Mutating an antibody against a Brevundimonas TonB C-terminal domain

The target was a TonB C-terminal domain-containing protein from Brevundimonas, and this sequence may be just one domain of it: MAALGAQVTPNWNLNCDMPGMDDLVIRVTVRLSADGQIIGTPRLQDTRNDPTWRAASEAMLRALRATSPFTVPDGFQAQEVPFRFETKRQCGNR

The site combined a run of loop residues with an arginine-rich helix face. The binder was an antibody Fv, which started as: VH: EVQLQQSGAELVKPGASVKLSCTSSGFTSTDYYLQWVKQRPEEGLEWIGRIDTANGDTKYDPKFQGKATITVDTSSNTAYLQLNSLTSEDTALYYCTRIIHYKGGIYYYWGQGTLVTVSA VL: DIQMTQSPASLSASVGETVTITCRASGNISGWLSWFQQKQGKSPQLLVYSADFLADGVPSRFSGSGSGTQYSLKINSLQPEDFGTYYCQHDDFDLHTFGGGTKLEIK

Predicted starting complex, target first:
């Protein structure tokens, strides 16, 4: 499962200069098919209206879609996959 | 080529039931949500519900709980919408629809619609 | 349960004009909103997803915007092929809710 998250972060493009962008944690649950395609709509655990949160979470949704279909292990079954992404790590890895 | 093919128009009497079908072809995955949408004449779109084809789980808008039943036959890639205890308010065009996430985009595929007419 | 209120219900405009259609949610939907176009006798087609992303193949004269509870679809330089009915939709992982629609007519 850690390998699934690593497929996403290369596509997660953040404006790290926005106030507070280095201090967010985004938790999102994604239902994946047996061949790694996204089923339905990803579910954010938290929803907030502030511009920095919206920018980070919308970029995360774009990153998830850009990753689909995921490369999944042999024998992977359709399931919900919880992800946790830190903007601190993403902005630190630039 | 991808398609959602729906069954033909239905003319039914009040109190009866009807079962509509939606067959998927040309898609690479058999794990998806198949959704149903109602559109009454000269009115807007209403989401009825969806089925998860991987495990058979369903979700319905509360307005359709007890009215609609969604099922799937995975061997034929066919989803069904059953409508019970029909009234004139059920006269509508019924669409099936399916979403694909691909290369960062979202693609909606819609069936052609099935007209159900409930008439005495 | 989130309800979507779409306005106006109908709108007349001339070719070349710019029009804006709005959609208000009864609670915060955090940008999980799509816009659809439905031409007479046809299935709906996706125009915008996630509030402001154009679906593939949609002309750049269409744009979406908004956050929180208020969202808009803007059509610049209206073309004859743009008339029809427009719907917003809240696209939640559990439930989906359409707005009441806006019929766009060409003067």

Antibody residues are marked HC for heavy chain or LC for light chain, and unmarked residues belong to the target. Numbering is sequential along each chain. All structures and binding effects here were predicted by a model, and experiments might disagree.

At the outset, the heavy chain covered the stretch from Arg31 to Gly40 and reached Arg65 with its third loop, CDR-H3. The light chain met Thr41, Arg43 and the helix around Arg62. Each variant was built on the best design so far, the parent sequence, and compared with it.

The first variant, HC S29N + Y33R, was predicted to bind far more weakly. In CDR-H1, HC Ser29 had grazed Ser33, Asp35 and Gln37, while HC Tyr33 lay against Arg31, Ile39 and Gly40. The model could not place the variant reliably. Replacing a flat ring with a positive charge beside Arg31 was a plausible cause, though the two mutations were not separated.

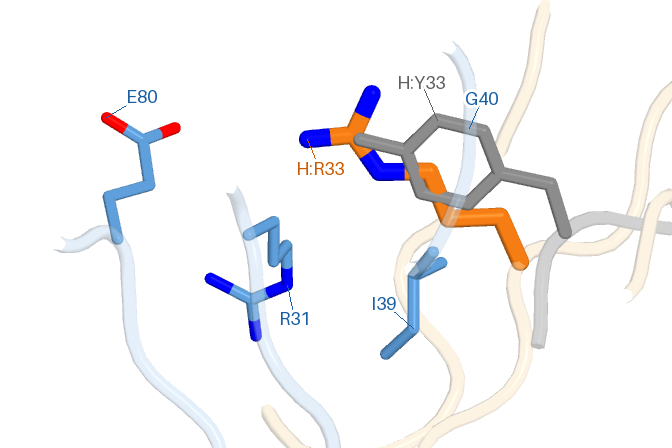
HC Y33R is shown with Arg31, Ile39 and Gly40, with the old side chain gray, the new one orange and target residues blue. Each close-up shows one of several predicted models, with close polar atoms joined by dashes; the description keeps to bonds found in a majority of the models.

HC S29A + Y32L scored far below the parent sequence. Alanine removed a hydroxyl near Asp35 and Gln37, and leucine replaced a ring that only brushed Ile39. No dependable complex emerged. Such light contacts hardly explained the loss, so one or both residues may have helped shape CDR-H1.

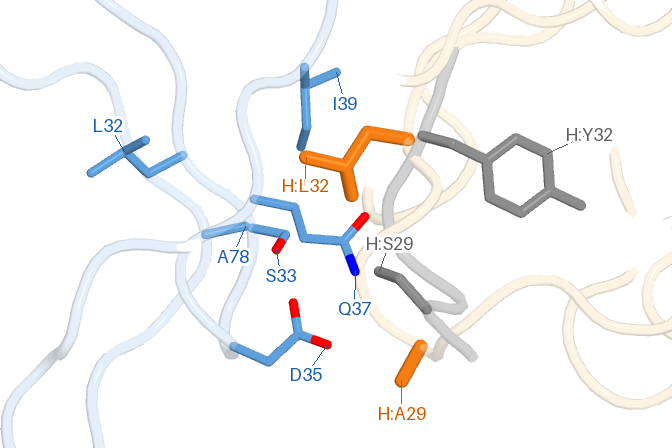
HC S29A + Y32L is laid onto the earlier pose beside Asp35, Gln37 and Ile39.

LC S50Y + F53W, in CDR-L2, brought a large predicted loss. LC Ser50 had hydrogen-bonded to Arg65, and LC Phe53 had rested on Arg62. The variant's placement was uncertain, perhaps because two enlarged side chains crowded the helix.

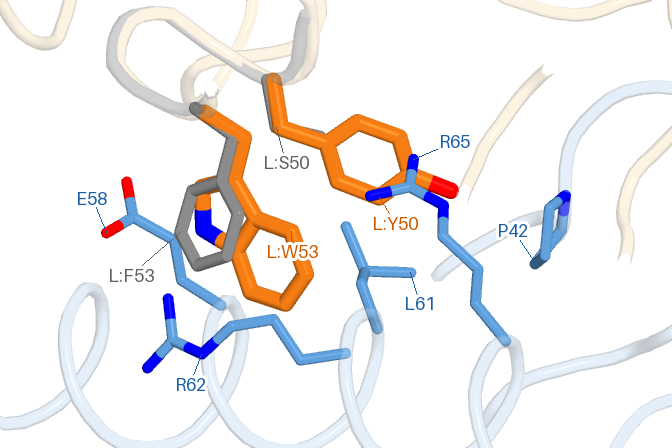
LC S50Y + F53W is laid onto the earlier pose near Arg62 and Arg65.

HC N55Y + LC F53I scored about level with the parent sequence, which was retained. The antibody, however, sat differently. HC Asn55 in CDR-H2 had skimmed Arg31, whereas the tyrosine lay on Arg62 and Ala66. LC Ile53 met Pro51, where the phenylalanine had met Arg62. The tie therefore said little about either mutation in the original orientation.

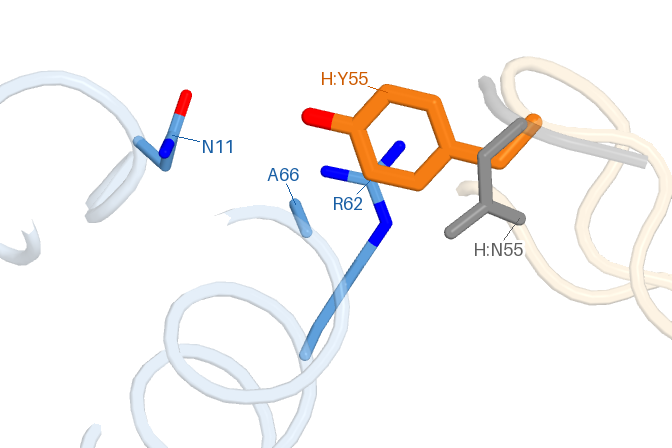
HC N55Y is shown near Arg62 and Ala66, with the old binder laid onto the new pose.

LC S30N + G31Y was predicted to bind more tightly and became the parent sequence. In CDR-L1, LC Ser30 had scarcely reached Thr47, but asparagine packed and hydrogen-bonded there. LC Gly31 had no lasting contact, but tyrosine lay against Arg54, a pairing that suits an aromatic ring and a flat, positive guanidinium group.

Arg54 also gained a salt bridge to LC Asp52 and a backbone hydrogen bond with LC Ser50, and HC Ser29 settled against Gln37. These additions apparently outweighed the contacts that LC Tyr49 and LC Ser50 lost with Arg65.

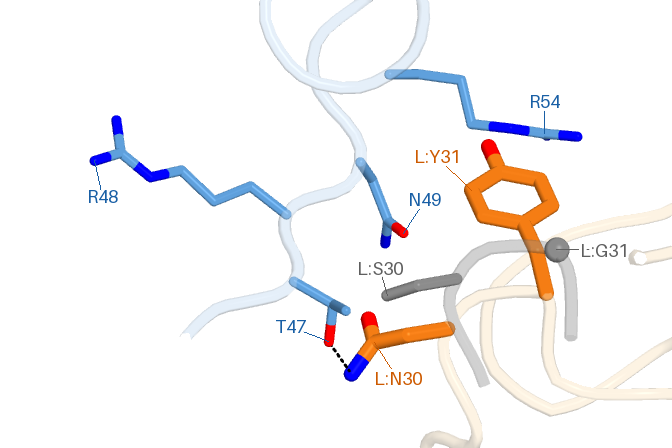
LC S30N + G31Y is shown with Thr47 and Arg54.

HC Y32I + Y33L + I106M was much less likely to bind, by the model, and had no trustworthy placement. It removed the ring near Ile39 and the ring spanning Arg31, Ile39 and Gly40, and altered the CDR-H3 side chain resting on Arg65. Branched aliphatic groups may have been poor substitutes for broad tyrosine faces.

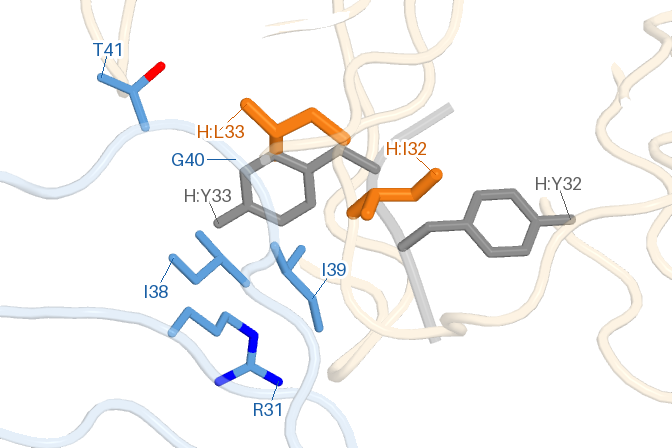
HC Y32I + Y33L is laid onto the earlier pose beside Arg31, Ile39 and Gly40.

HC S29E + Y32L + LC F53S scored far below the parent sequence. HC Ser29 had by now been hydrogen-bonding to Asp35, so glutamate risked repulsion between acids. Leucine again replaced the ring near Ile39, and LC Ser53 lacked the ring that had covered Glu58 and Arg62. With no reliable complex, the cause stayed open.

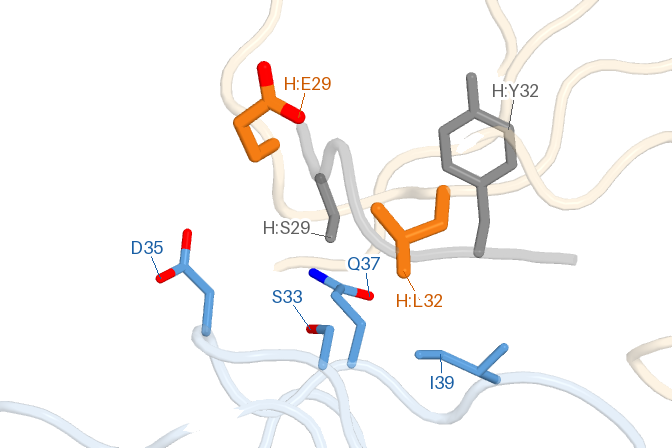
HC S29E + Y32L is shown near Asp35, Gln37 and Ile39.

HC H101F + K103R, in CDR-H3, gave a large predicted loss and no convincing placement. HC His101 had packed against Ile38 and Arg65 and hydrogen-bonded to the Gly40 backbone, a bond that a phenyl ring cannot make. HC Lys103 had only grazed Arg65 and Ala66, so the histidine seemed the likelier source of trouble.

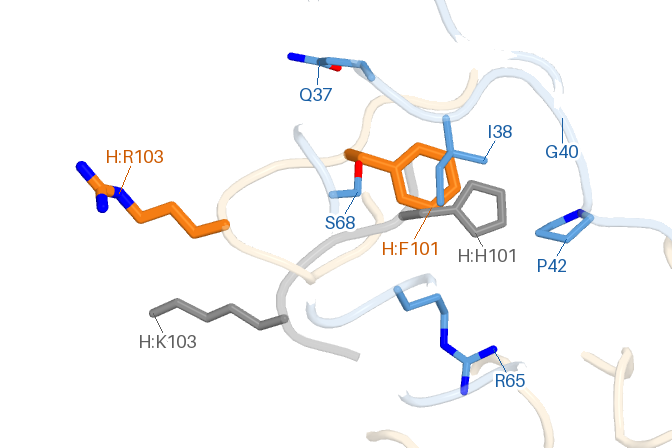
HC H101F + K103R is shown with Ile38, Gly40 and Arg65.

HC Y33L + I106S was predicted to bind far more weakly. Leucine kept Ile39 but missed Arg31 and Gly40, and serine hardly reached Arg65, against which isoleucine had packed. CDR-H3 picked up contacts at Ser68 and Pro69, while HC Ser29, HC His101 and LC Asn30 each lost some hold. Both smaller side chains probably left target surface uncovered.

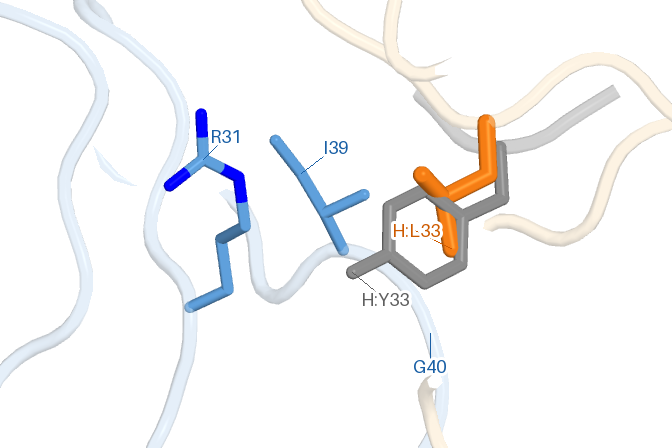
HC Y33L is shown with Arg31, Ile39 and Gly40.

HC G105D + LC N30S made no appreciable predicted difference and was not adopted. Like the glycine in CDR-H3 before it, aspartate only skimmed Arg65, forming no salt bridge. The restored LC Ser30 kept the packing and hydrogen bond at Thr47. This hinted that the earlier gain owed more to LC Tyr31 than to the asparagine.

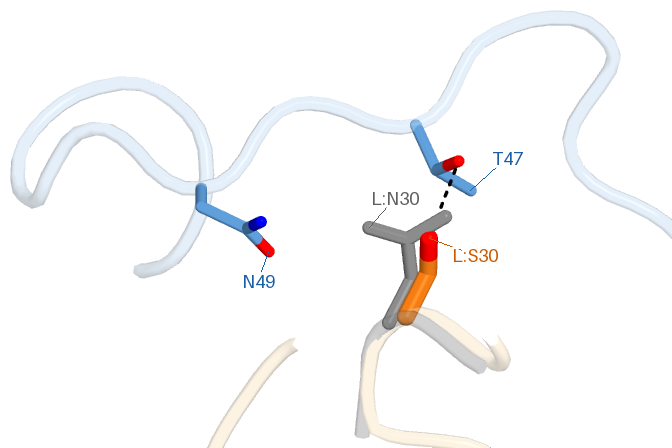
LC N30S is shown with Thr47 and Asn49.

HC G105Y + LC L95T scored above the parent sequence and replaced it. The tyrosine still only brushed Arg65, and LC position 95 in CDR-L3 made no persistent contact before or after. LC Asp91 even let go of Thr41, and HC Ser29 stopped packing on Gln37. The contacts did not explain this gain.

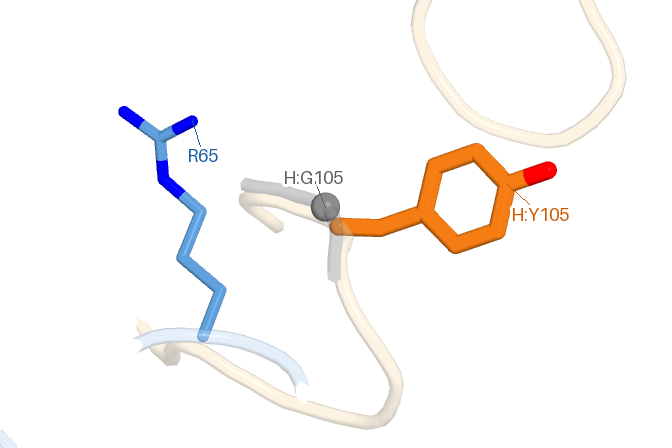
HC G105Y is shown beside Arg65.

HC T30K + L34M + LC F93W brought a predicted gain and was carried forward. Neither CDR-H1 position held the target, before or after. In CDR-L3, tryptophan lay on Arg43 as phenylalanine had, and its broader ring may have suited the arginine better, though it was never tested alone. The gain came despite LC Asp52 nearing the like-charged Glu58.

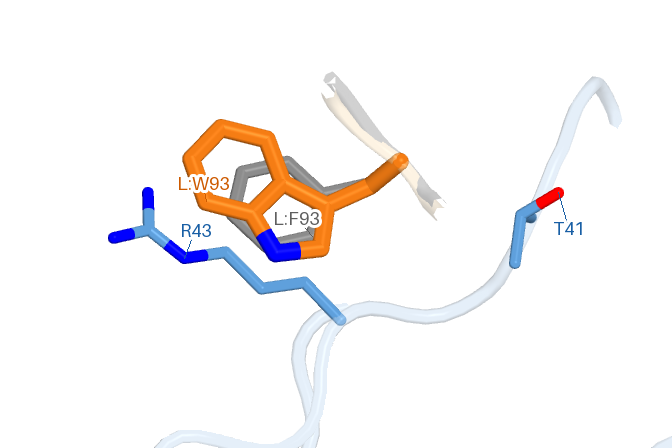
LC F93W is shown with Thr41 and Arg43.

HC D31N + Y32F + LC Y49L was far less likely to bind, by the model. HC Asp31 had nestled against Ser33 and Ala78 and hydrogen-bonded to the Ala34 backbone. HC Tyr32 had skimmed Ile39, and the framework residue LC Tyr49 had been back against Arg65. The variant could not be placed with confidence, and the loss of a charge, a hydroxyl or a ring could each have contributed.

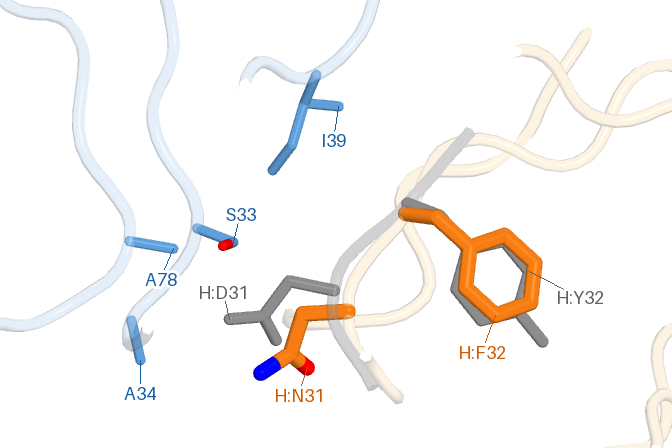
HC D31N + Y32F is laid onto the earlier pose near Ser33, Ala34, Ile39 and Ala78.

HC D31E + LC S50T + D92N was predicted to bind more weakly. The longer glutamate kept Ser33 and the Ala34 bond but lost Ala78. Threonine gave up the hydrogen bond that LC Ser50 had regained with Arg65, and LC Asn92 lost the aspartate's faint touch on Thr41. LC Asp91 recovered Thr41, but HC Tyr33 left Arg31 and HC His101 lost a backbone bond with Ser68. Even one added carbon may have mattered in such close-fitting positions.

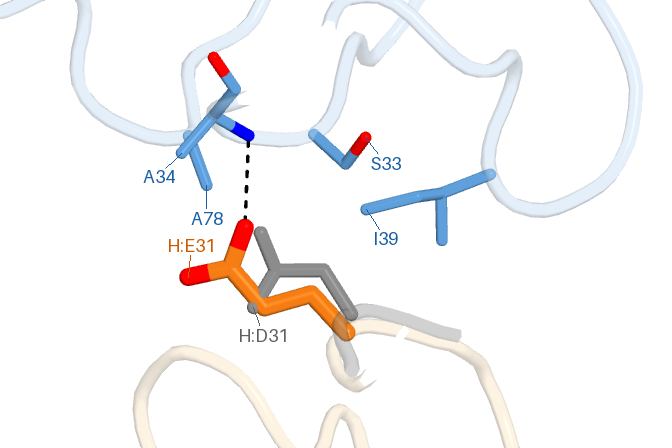
HC D31E is shown with Ser33, Ala34 and Ala78.

HC N55S + H101F scored below the parent sequence. Serine grazed Arg31 just as asparagine had. Phenylalanine packed against Ile38, Gly40 and Arg65, but the histidine's hydrogen bonds with Gly40 and Ser68 disappeared, as did the packing of HC Tyr33 on Arg31. Nonpolar contact apparently could not replace those polar links.

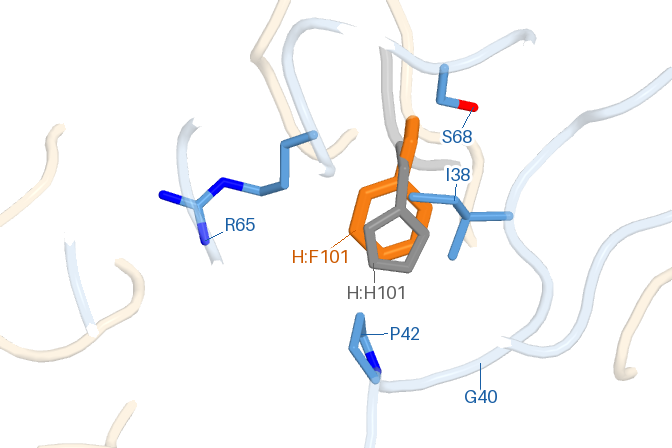
HC H101F is shown with Ile38, Gly40, Arg65 and Ser68.

HC Y102R + K103R was predicted to bind more tightly and became the parent sequence. HC Arg102 only skimmed Arg65 and Ser68, like the tyrosine. HC Arg103 went beyond the lysine's light touch to form a backbone-to-backbone hydrogen bond with Arg65. HC His101 also packed on Arg65, LC Phe53 packed on Glu58, and LC Asp52 moved clear of that acid. Since the new bond used the main chain, better seating of the loop was a likelier explanation than charge.

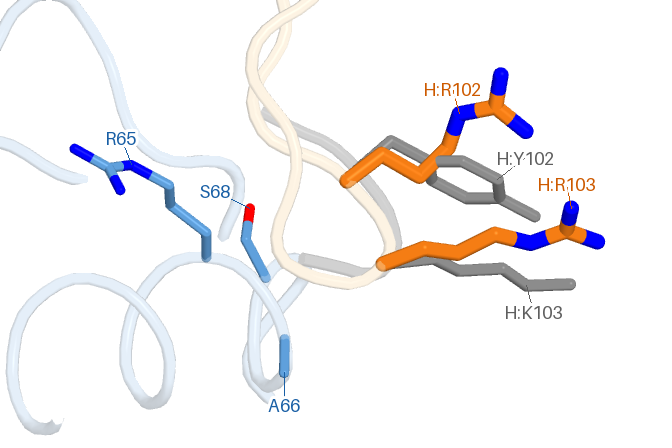
HC Y102R + K103R is shown with Arg65, Ala66 and Ser68.

HC N55S + H101F, tried on this new parent sequence, gave a predicted loss. Serine remained at the edge of Arg31, against which HC Asp52 now packed. Phenylalanine met Ile38, Gly40 and Pro42 but lacked the histidine's Arg65 contact and its bonds with Gly40 and Ser68. HC Arg103 lost its bond to Arg65 too, suggesting that the histidine helped position the loop.

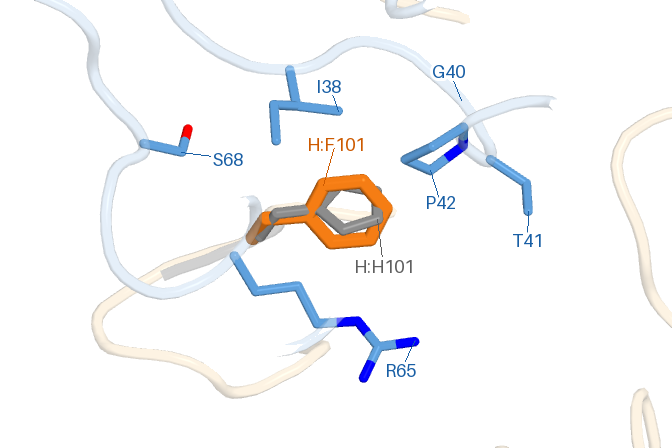
HC H101F is shown with Ile38, Gly40, Pro42 and Arg65.

HC N55S + R102Y + LC F53Y scored below the parent sequence. Serine still only brushed Arg31, and the restored HC Tyr102 packed on Pro69. LC Tyr53 added a hydrogen bond to Arg62 but lost the phenylalanine's packing on Glu58, while HC His101 slipped off Arg65. That lost packing may have outweighed the additions, although HC N55S, present only in losing variants, could also have contributed.

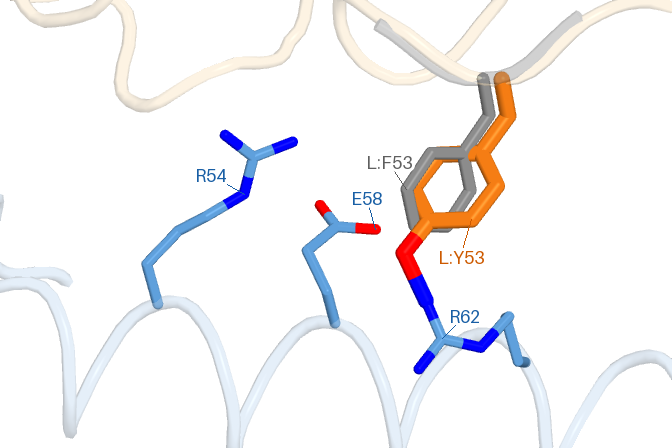
LC F53Y is shown with Arg54, Glu58 and Arg62.

The best design overall was therefore the one completed by HC Y102R + K103R: VH: EVQLQQSGAELVKPGASVKLSCTSSGFTSKDYYMQWVKQRPEEGLEWIGRIDTANGDTKYDPKFQGKATITVDTSSNTAYLQLNSLTSEDTALYYCTRIIHRRGYIYYYWGQGTLVTVSA VL: DIQMTQSPASLSASVGETVTITCRASGNINYWLSWFQQKQGKSPQLLVYSADFLADGVPSRFSGSGSGTQYSLKINSLQPEDFGTYYCQHDDWDTHTFGGGTKLEIK

It carried HC T30K + L34M + Y102R + K103R + G105Y and LC S30N + G31Y + F93W + L95T. It was predicted to bind far more tightly than the starting antibody, with a confidently modelled interface.

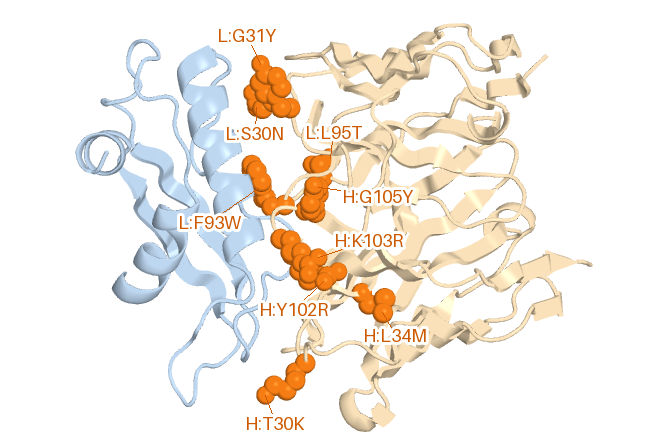
The final complex is shown with the target pale blue, the binder pale orange and the side chains that differ from the start as orange spheres.

So what did this target want? The predictions favored aromatic rings against its arginines: HC Tyr33 at Arg31, LC Tyr31 at Arg54, LC Trp93 at Arg43, LC Phe53 at Arg62 and LC Tyr49 at Arg65. The acids HC Asp52 and LC Asp52 supplied salt bridges to Arg31 and Arg54, respectively, while LC Trp32 covered Thr41, Leu44 and Leu61.

They also favored compact polar residues along the target's loops, with HC Asp31 at Ala34, HC His101 at Gly40, and asparagine or serine at LC position 30 by Thr47. Around Arg65, the preferred CDR-H3 offered backbone bonds from HC Arg103 and HC Gly104 and nonpolar bulk from HC Ile106.

The predictions argued against replacing HC Ser29, HC Tyr32 or HC Tyr33, removing the hydrogen-bonding side chain of HC His101, or enlarging LC Ser50. Because mutations always came in groups, these preferences remained inferences, but the broad pattern favored preserving the heavy chain's core contacts and building outward from them.